Biochemist: Which surface of the target does this nanobody cover? The target is archaeal Gar1, a protein of the H/ACA RNA-protein complex.

Target sequence: MKRLGKVIHVDNKGNLIVRRESTKEKEVSIKLNSVVMNKNKKKIGKIQDVFGPVKNPYISVRVFKSINNLYKLKNEKVYISGR

Starting nanobody: QVQLQESGGGLVQAGGSLRLSCAASGRTISDYRMGWYRQAPGKEREFVATISRTGYTNYADSVKGRFTISRDNAKNTVYLQMNSLKPEDTAVYYCAAAVSFSLGTPYGDESAQDYWGQGTQVTVSS

The predicted pose of the binder on its target:
């Protein structure tokens, strides 16, 4: 698993807003619609969008319907599949 | 994959307006981040504007307040409305699309784009 970042916010549509913890991390190539997982490899959603500051963007994640208690995800680290 | 074709370029006097269109085929643009770039003679291609999948926009400082990027997913088309044109805006304008991004590289950077159109010339006379 590759670290995507930390959930900093849950928006009013129930999407997770994710941002990198450090701008010093190595470049990671990411595709829109990639599956996002928690630390336990549970699939929680898909990358919906990238936006905001071009050098340190926000990443929105559309959460699967099966995921409850979205606010418990705030401040959690989230991941994408490695190669 | 997606193919992009720009149109709407031409000759315009300073202070004038143009609207560029980028018609996509092969894939729906709803899956892509879209952008406009430009290259003046003898210069590197530079960022102009981007619009995210869900409609968030970014602009180069040199065009803020004058240019507006928009997308119409139903028509599979991206637009660049260019107002208050200056001779410095003279360039070939390119539409670009991306399905990926790199954390650590600005996502508006030229190297972060996956697909390019052929370009349309905009010439602004003084």
């Amino acid at each position: 698993m590759k670290r995507l970042g930390k959930v900093i916010h849950v928006d009013n549509k129930g999407n997770l807003i994710v941002r990198r913890e450090s701008t010093k991390e190595k470049e990671v190539s990411i595709k829109l619609n990639s599956v996002v997982m928690n630390k336990n490899k549970k699939k929680i959603g898909k990358i919906q969008d990238v936006f905001g500051p071009v050098k340190n963007p926000y990443i929105s994640v559309r959460v699967f319907k099966s995921i409850n208690n979205l606010y418990k995800l705030k401040n959690e680290k989230v991941y994408i599949s490695g190669r | 994959q997606v193919q992009l074709q720009e149109s709407g370029g031409g000759l315009v006097q300073a202070g004038g307006s143009l609207r560029l269109s980028c018609a996509a085929s092969g894939r729906t643009i709803s899956d892509y981040r879209m952008g406009w770039y430009r290259q003046a003679p003898g210069k590197e291609r530079e960022f102009v504007a981007t619009i995210s999948r869900t409609g968030y926009t970014n602009y180069a400082d040199s065009v803020k307040g004058r240019f507006t990027i928009s997308r119409d997913n139903a028509k599979n088309t991206v637009y660049l409305q260019m107002n208050s044109l200056k001779p410095e805006d003279t360039a070939v304008y390119y539409c670009a699309a991306a399905v990926s991004f790199s954390l650590g590289t600005p996502y508006g950077d030229e190297s972060a784009q996956d697909y390019w159109g052929q370009g349309t010339q905009v010439t602004v006379s003084s």

Structural biologist: It covers a patch of strands and adjoining loops. The binder's CDR2 lies against target Q48, D49 and F51. CDR3 pairs with the target backbone at V28, I30 and L32, then reaches across to V50, V54 and P57. Numbering is sequential along each chain and follows no antibody scheme. All the structures and binding effects here are computed, and none is measured.

Biochemist: What does T54S do in CDR2?

Structural biologist: It is predicted to be tolerated, with no clear change, so threonine stays. Serine keeps both hydrogen bonds to target D49 but, lacking the methyl group, stops packing against Q48 and D49. Binder Y56 and N58 pick up contacts with target G52 and V54, which may compensate.

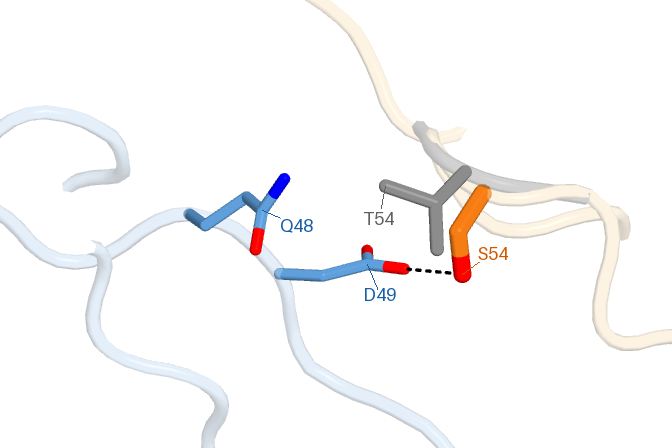
T54S beside target Q48 and D49, with the old side chain in gray, the new one in orange and target residues in blue. In every panel, a dashed line is a polar contact in that particular model; the description keeps to bonds found in a majority of the models.

Biochemist: And L103V, in CDR3?

Structural biologist: That variant is predicted to bind more weakly. Leucine rests against target R20, I30 and I59. Valine retains R20 and the backbone bond to V28, which it also packs against, but loses I30 and I59. It is probably too short to reach them.

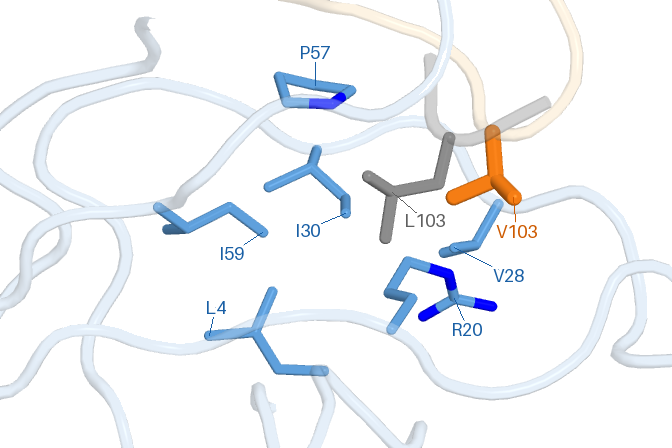
L103V among target R20, V28, I30 and I59.

Biochemist: How does S100D fare in the same loop?

Structural biologist: It is predicted to be severely damaging. Serine lies against target K31, so an acid might seem a natural partner, yet the variant cannot be placed reliably on Gar1. That leaves no contacts to explain the loss.

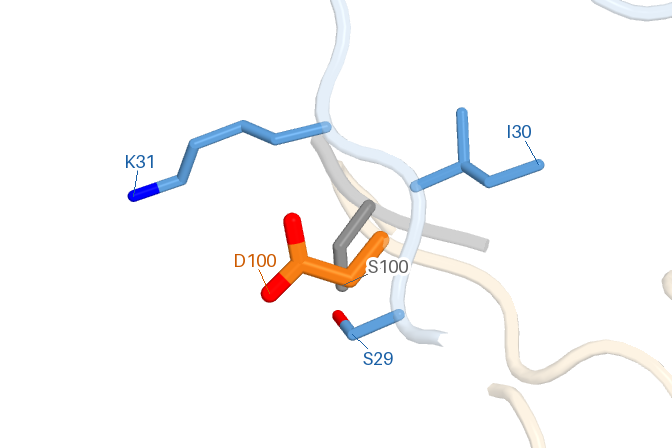
S100D near target S29, I30 and K31.

Biochemist: What about G55D in CDR2?

Structural biologist: It outperforms the starting nanobody in silico and becomes the best design so far. Glycine only grazes target D49, and aspartate has no stable partner on Gar1. Binder Y56 and N58 gain packing against target G52 and V54, but they also do so with T54S, so the contacts don't account for the gain.

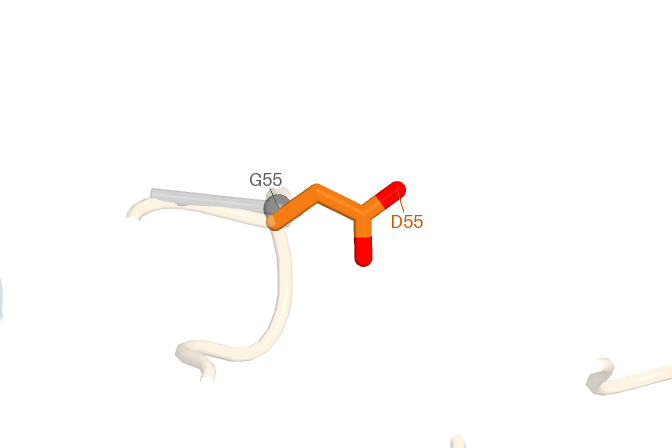
G55D, with no target residue near enough to draw.

Biochemist: With D55 in place, what does T105N do in CDR3?

Structural biologist: It is predicted to weaken binding. Threonine here just brushes target E27 and V54, and asparagine makes no lasting contact. The cost may be indirect: binder N58 loses its hold on target G52 and V54, and binder P106 trades target K55 for P57, although binder Y107 gains a hydrogen bond to the target's F51 backbone.

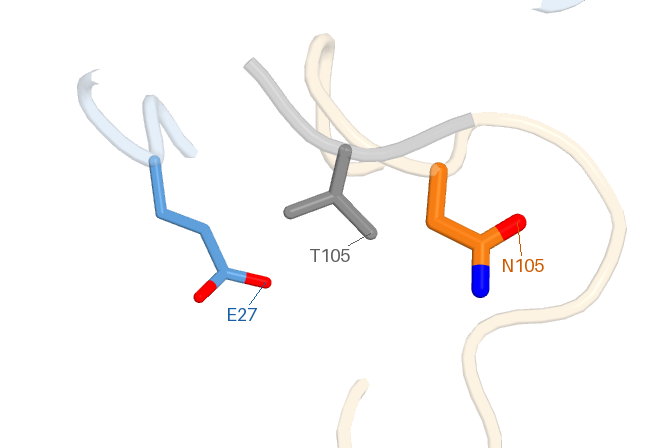
T105N beside target E27.

Biochemist: And S100W/S102T, both in CDR3?

Structural biologist: This variant is predicted to bind more tightly, and both mutations carry forward. Where serine meets only target K31, tryptophan spreads over S29, I30 and K31. Position 102 exchanges a hydrogen bond to the target's V28 backbone for packing against E27. Among other shifts, binder V99 gains contact with target K31 and L32. The broad ring plausibly buries more surface, but neither mutation is made alone here.

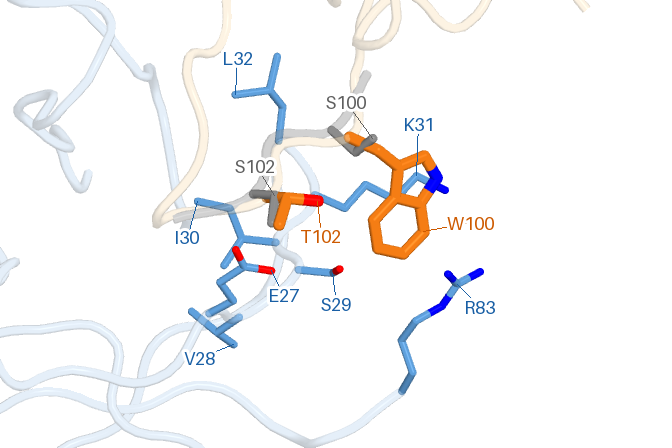
S100W/S102T along target residues E27 to L32.

Biochemist: What happens with W100S/L103G in that loop?

Structural biologist: It underperforms the best design so far in silico. Serine only skims target I30 and K31. Glycine gives up leucine's packing against target R20, V28, I30 and I59, along with the backbone bond to V28. Both mutations remove nonpolar surface, and either could be responsible.

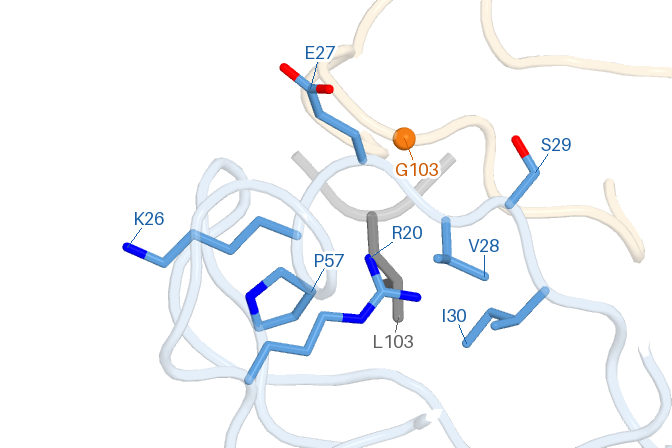
L103G near target R20, V28, S29 and I30.

Biochemist: Back in CDR2, how about R53Y/Y56R?

Structural biologist: The pair is predicted to weaken binding greatly. Tyrosine at 53 still touches target L32 but loses arginine's hydrogen bonds to N33 and the Q48 backbone. Arginine at 56 keeps target F51, loses G52 and forms a salt bridge with D49. Binder V99 also loses its backbone bond to target L32. The new charge pair apparently cannot repay these losses.

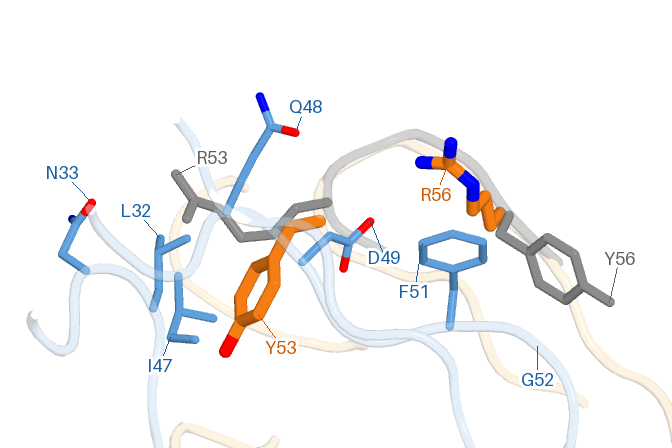
R53Y/Y56R with target L32, N33, Q48, D49 and F51.

Biochemist: And Y56F/N58V, also in CDR2?

Structural biologist: Much weaker binding is predicted, with no dependable model of the complex. Beforehand, Y56 rests on target F51 and G52, and N58 hydrogen-bonds to the G52 backbone. Valine's side chain cannot make that bond and phenylalanine lacks the hydroxyl, but their effects can't be separated.

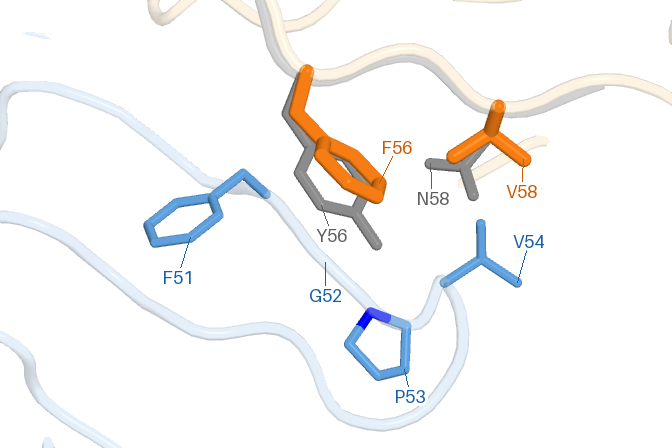
Y56F/N58V laid onto the earlier design's pose, near target F51, G52, P53 and V54.

Biochemist: What does the reversal D55G do?

Structural biologist: It is predicted to be tolerated, leaving binding about the same, and D55 stays. Neither residue holds a steady contact with Gar1. Aspartate's earlier advantage may therefore depend on the surrounding sequence.

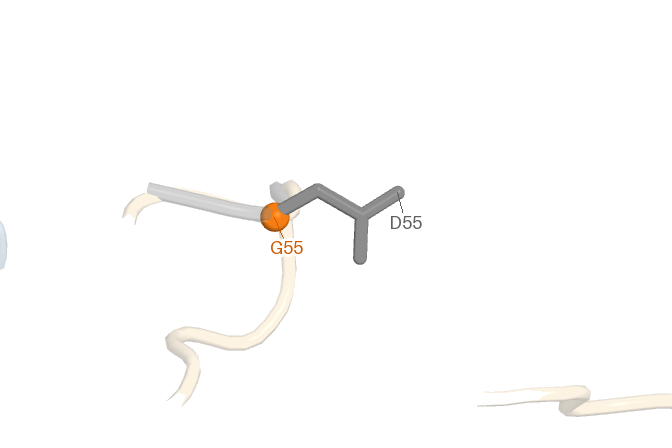
D55G, with no target residue close enough to show.

Biochemist: How does S52N/Y56V do in CDR2?

Structural biologist: It underperforms badly in silico. Asparagine keeps serine's hydrogen bond to target D49, packs against that residue and bonds to the V50 backbone. Valine, however, loses tyrosine's contacts with target F51 and G52. In CDR3, Y107 loses its backbone bond to target V54 and its contact with P57, while binder P106 leaves target K55. The disturbance seems to spread between loops.

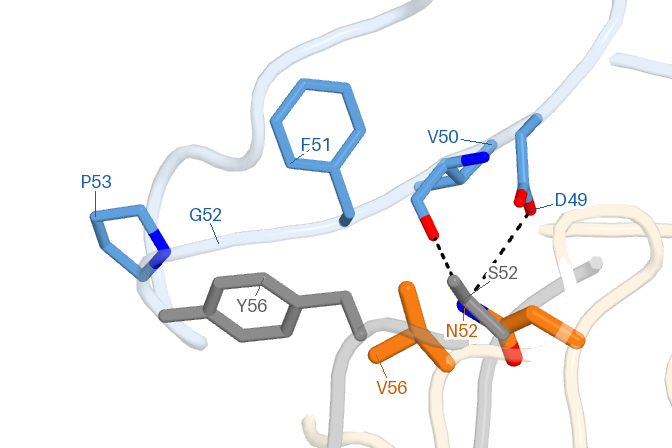
S52N/Y56V beside target D49, V50, F51 and G52.

Biochemist: What about Y56M/V99F, spanning CDR2 and CDR3?

Structural biologist: That combination is predicted to bind more weakly. Methionine reaches target F51 but not G52. Phenylalanine keeps the contact with target K31 and the backbone bond to L32, yet no longer packs against L32. Both replacements are hydrophobic, so shape probably matters as well.

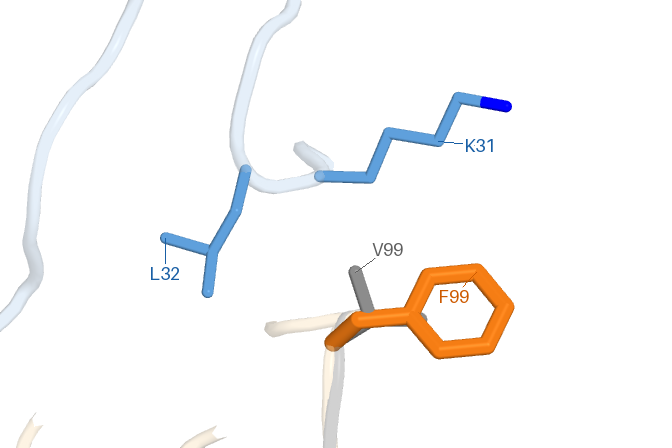
V99F next to target K31 and L32.

Biochemist: And Y56F/F101N, in the same two loops?

Structural biologist: It is predicted to be highly damaging. F56 retains target F51 but loses G52. Binder F101 lies against target L32 and V50 and pairs with the I30 backbone, whereas asparagine only grazes S29 and I30. A small polar group seems ill suited to that nonpolar patch, though Y56F may share the blame.

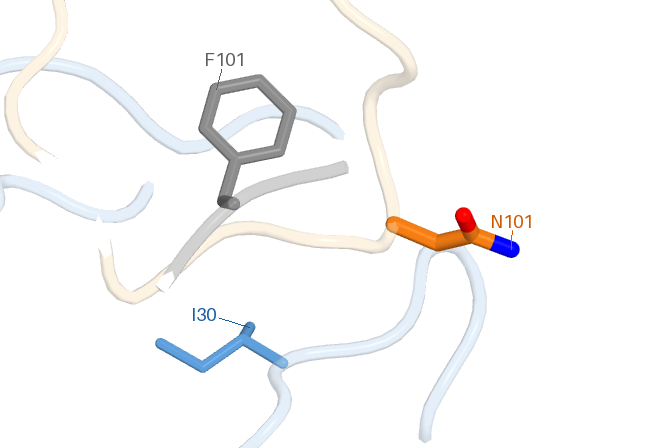
F101N near target I30, with the old binder laid onto the new pose.

Biochemist: What comes of R53N/W100Q?

Structural biologist: Binding is predicted to weaken sharply. In CDR2, asparagine keeps the hydrogen bond to the target's Q48 backbone and touches D49, but loses L32, N33 and the backbone bond to D49. In CDR3, glutamine meets only target K31, giving up S29 and I30. Lost reach at one site and lost breadth at the other could both contribute.

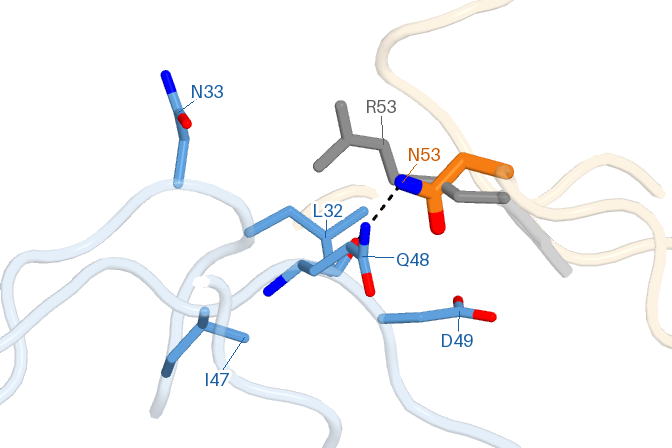
R53N among target L32, N33, Q48 and D49.

Biochemist: How about L103N/G108F in CDR3?

Structural biologist: This variant underperforms by a wide margin in silico, and its position on Gar1 is uncertain. Asparagine puts an amide where leucine meets the nonpolar target residues V28, I30 and I59. G108 scarcely contacts target V54, and a bulky ring there might distort the loop. Both explanations are conjecture.

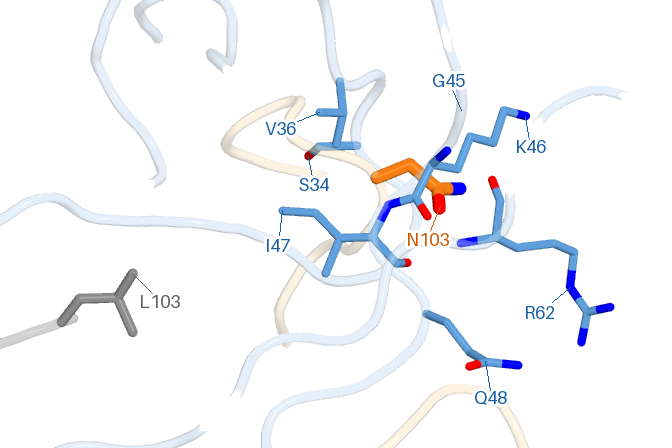
L103N laid onto the earlier design's pose, with target S34, V36, K46, I47 and Q48.

Biochemist: And R53N/Y56R in CDR2?

Structural biologist: It is predicted to bind far more weakly. R56 again forms a salt bridge with target D49, while N53 holds target Q48 but loses L32 and N33. Binder T54 loses its backbone bond to target D49, and binder L103 slips off target I30 and I59. New hydrogen bonds elsewhere, to target S29, V50 and V54, do not appear to compensate.

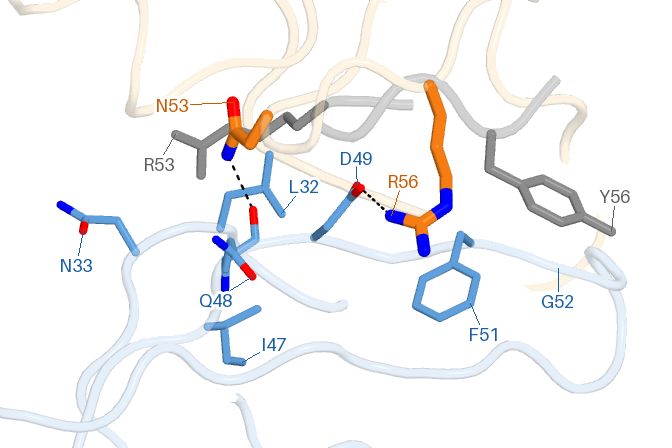
R53N/Y56R beside target L32, N33, Q48, D49 and F51.

Biochemist: What does S52R/F101M do across CDR2 and CDR3?

Structural biologist: The pair is predicted to be very damaging, and no trustworthy bound arrangement emerges. Arginine may be too large for the spot where serine bonds to target D49. Methionine may also cover target L32 and V50 less well than a flat ring does.

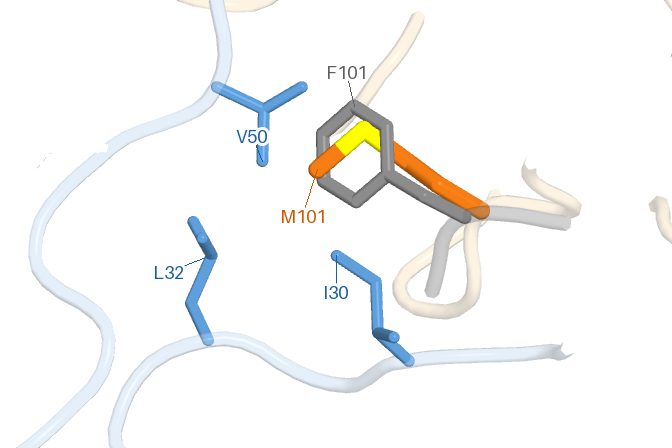
F101M with target I30, L32 and V50.

Biochemist: What about R33F/E110P, in CDR1 and CDR3?

Structural biologist: It is predicted to be advantageous and becomes the best design so far. Binder R33 lightly touches target L32, and phenylalanine lightly touches L32 and V50. Neither residue at 110 has a steady target contact, and binder L103 loses its packing against target V28, so the contacts don't explain the gain. Phenylalanine may suit the nonpolar surroundings, or proline may stiffen CDR3.

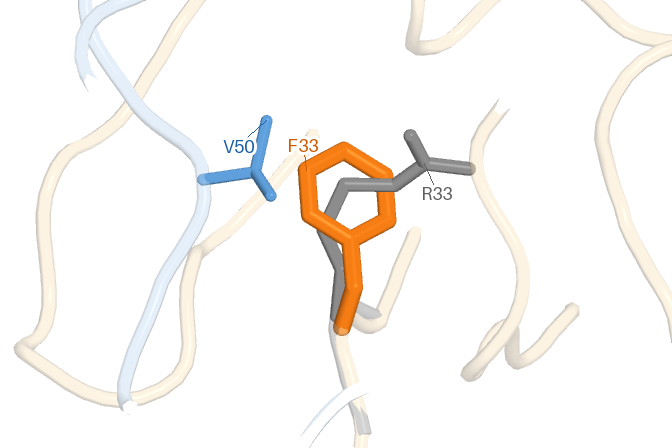
R33F near target V50.

Biochemist: And S52N by itself, in CDR2?

Structural biologist: It is predicted to weaken binding severely, so serine stays. Asparagine bonds to the target's V50 backbone and loses serine's hydrogen bond to D49. Since S52N/Y56V keeps a D49 bond and also fares poorly, serine's small size may matter alongside that bond.

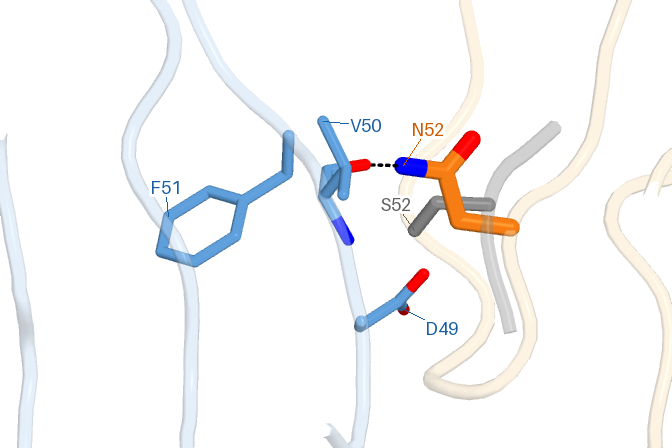
S52N beside target D49, V50 and F51.

Biochemist: Which design comes out best overall?

Structural biologist: The one carrying R33F/G55D/S100W/S102T/E110P. It is predicted to bind far more tightly than the starting nanobody, and its interface is modelled with confidence.

Final sequence: QVQLQESGGGLVQAGGSLRLSCAASGRTISDYFMGWYRQAPGKEREFVATISRTDYTNYADSVKGRFTISRDNAKNTVYLQMNSLKPEDTAVYYCAAAVWFTLGTPYGDPSAQDYWGQGTQVTVSS

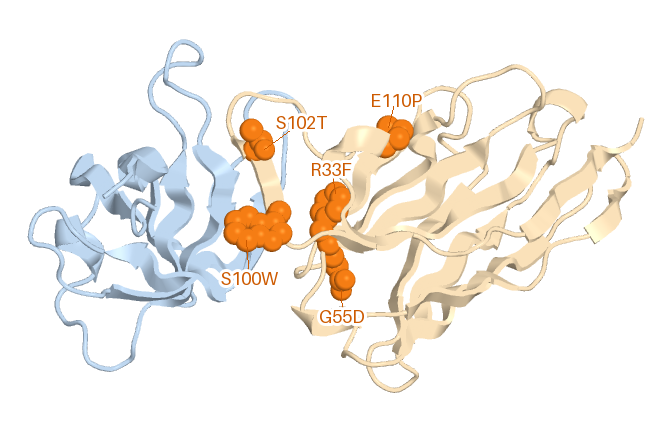
The final complex, with Gar1 in pale blue, the binder in pale orange and side chains that differ from the start as orange spheres.

Biochemist: So what does this target want from a binder?

Structural biologist: In CDR2, the predictions favor a hydrogen-bond network around target D49: a small serine at 52, threonine or serine at 54, and an arginine at 53 long enough to reach target N33. Beside these, binder Y56 covers target F51 and G52.

In CDR3, they favor backbone pairing with target V28, I30 and L32, supported by well-fitting nonpolar side chains: valine at 99, tryptophan at 100, phenylalanine at 101 and leucine at 103. Binder Y107 spans target V50 to P57, though no variant tests it. W100 arrives together with T102, and F33 with P110, so those gains belong to the pairs.

The predictions argue against asparagine at 52 or 105, aspartate at 100 and a shorter side chain at 103. Every variant replacing binder R53, Y56 or F101 also underperforms, always with a second mutation present, and an added salt bridge to target D49 rescues neither variant that forms it.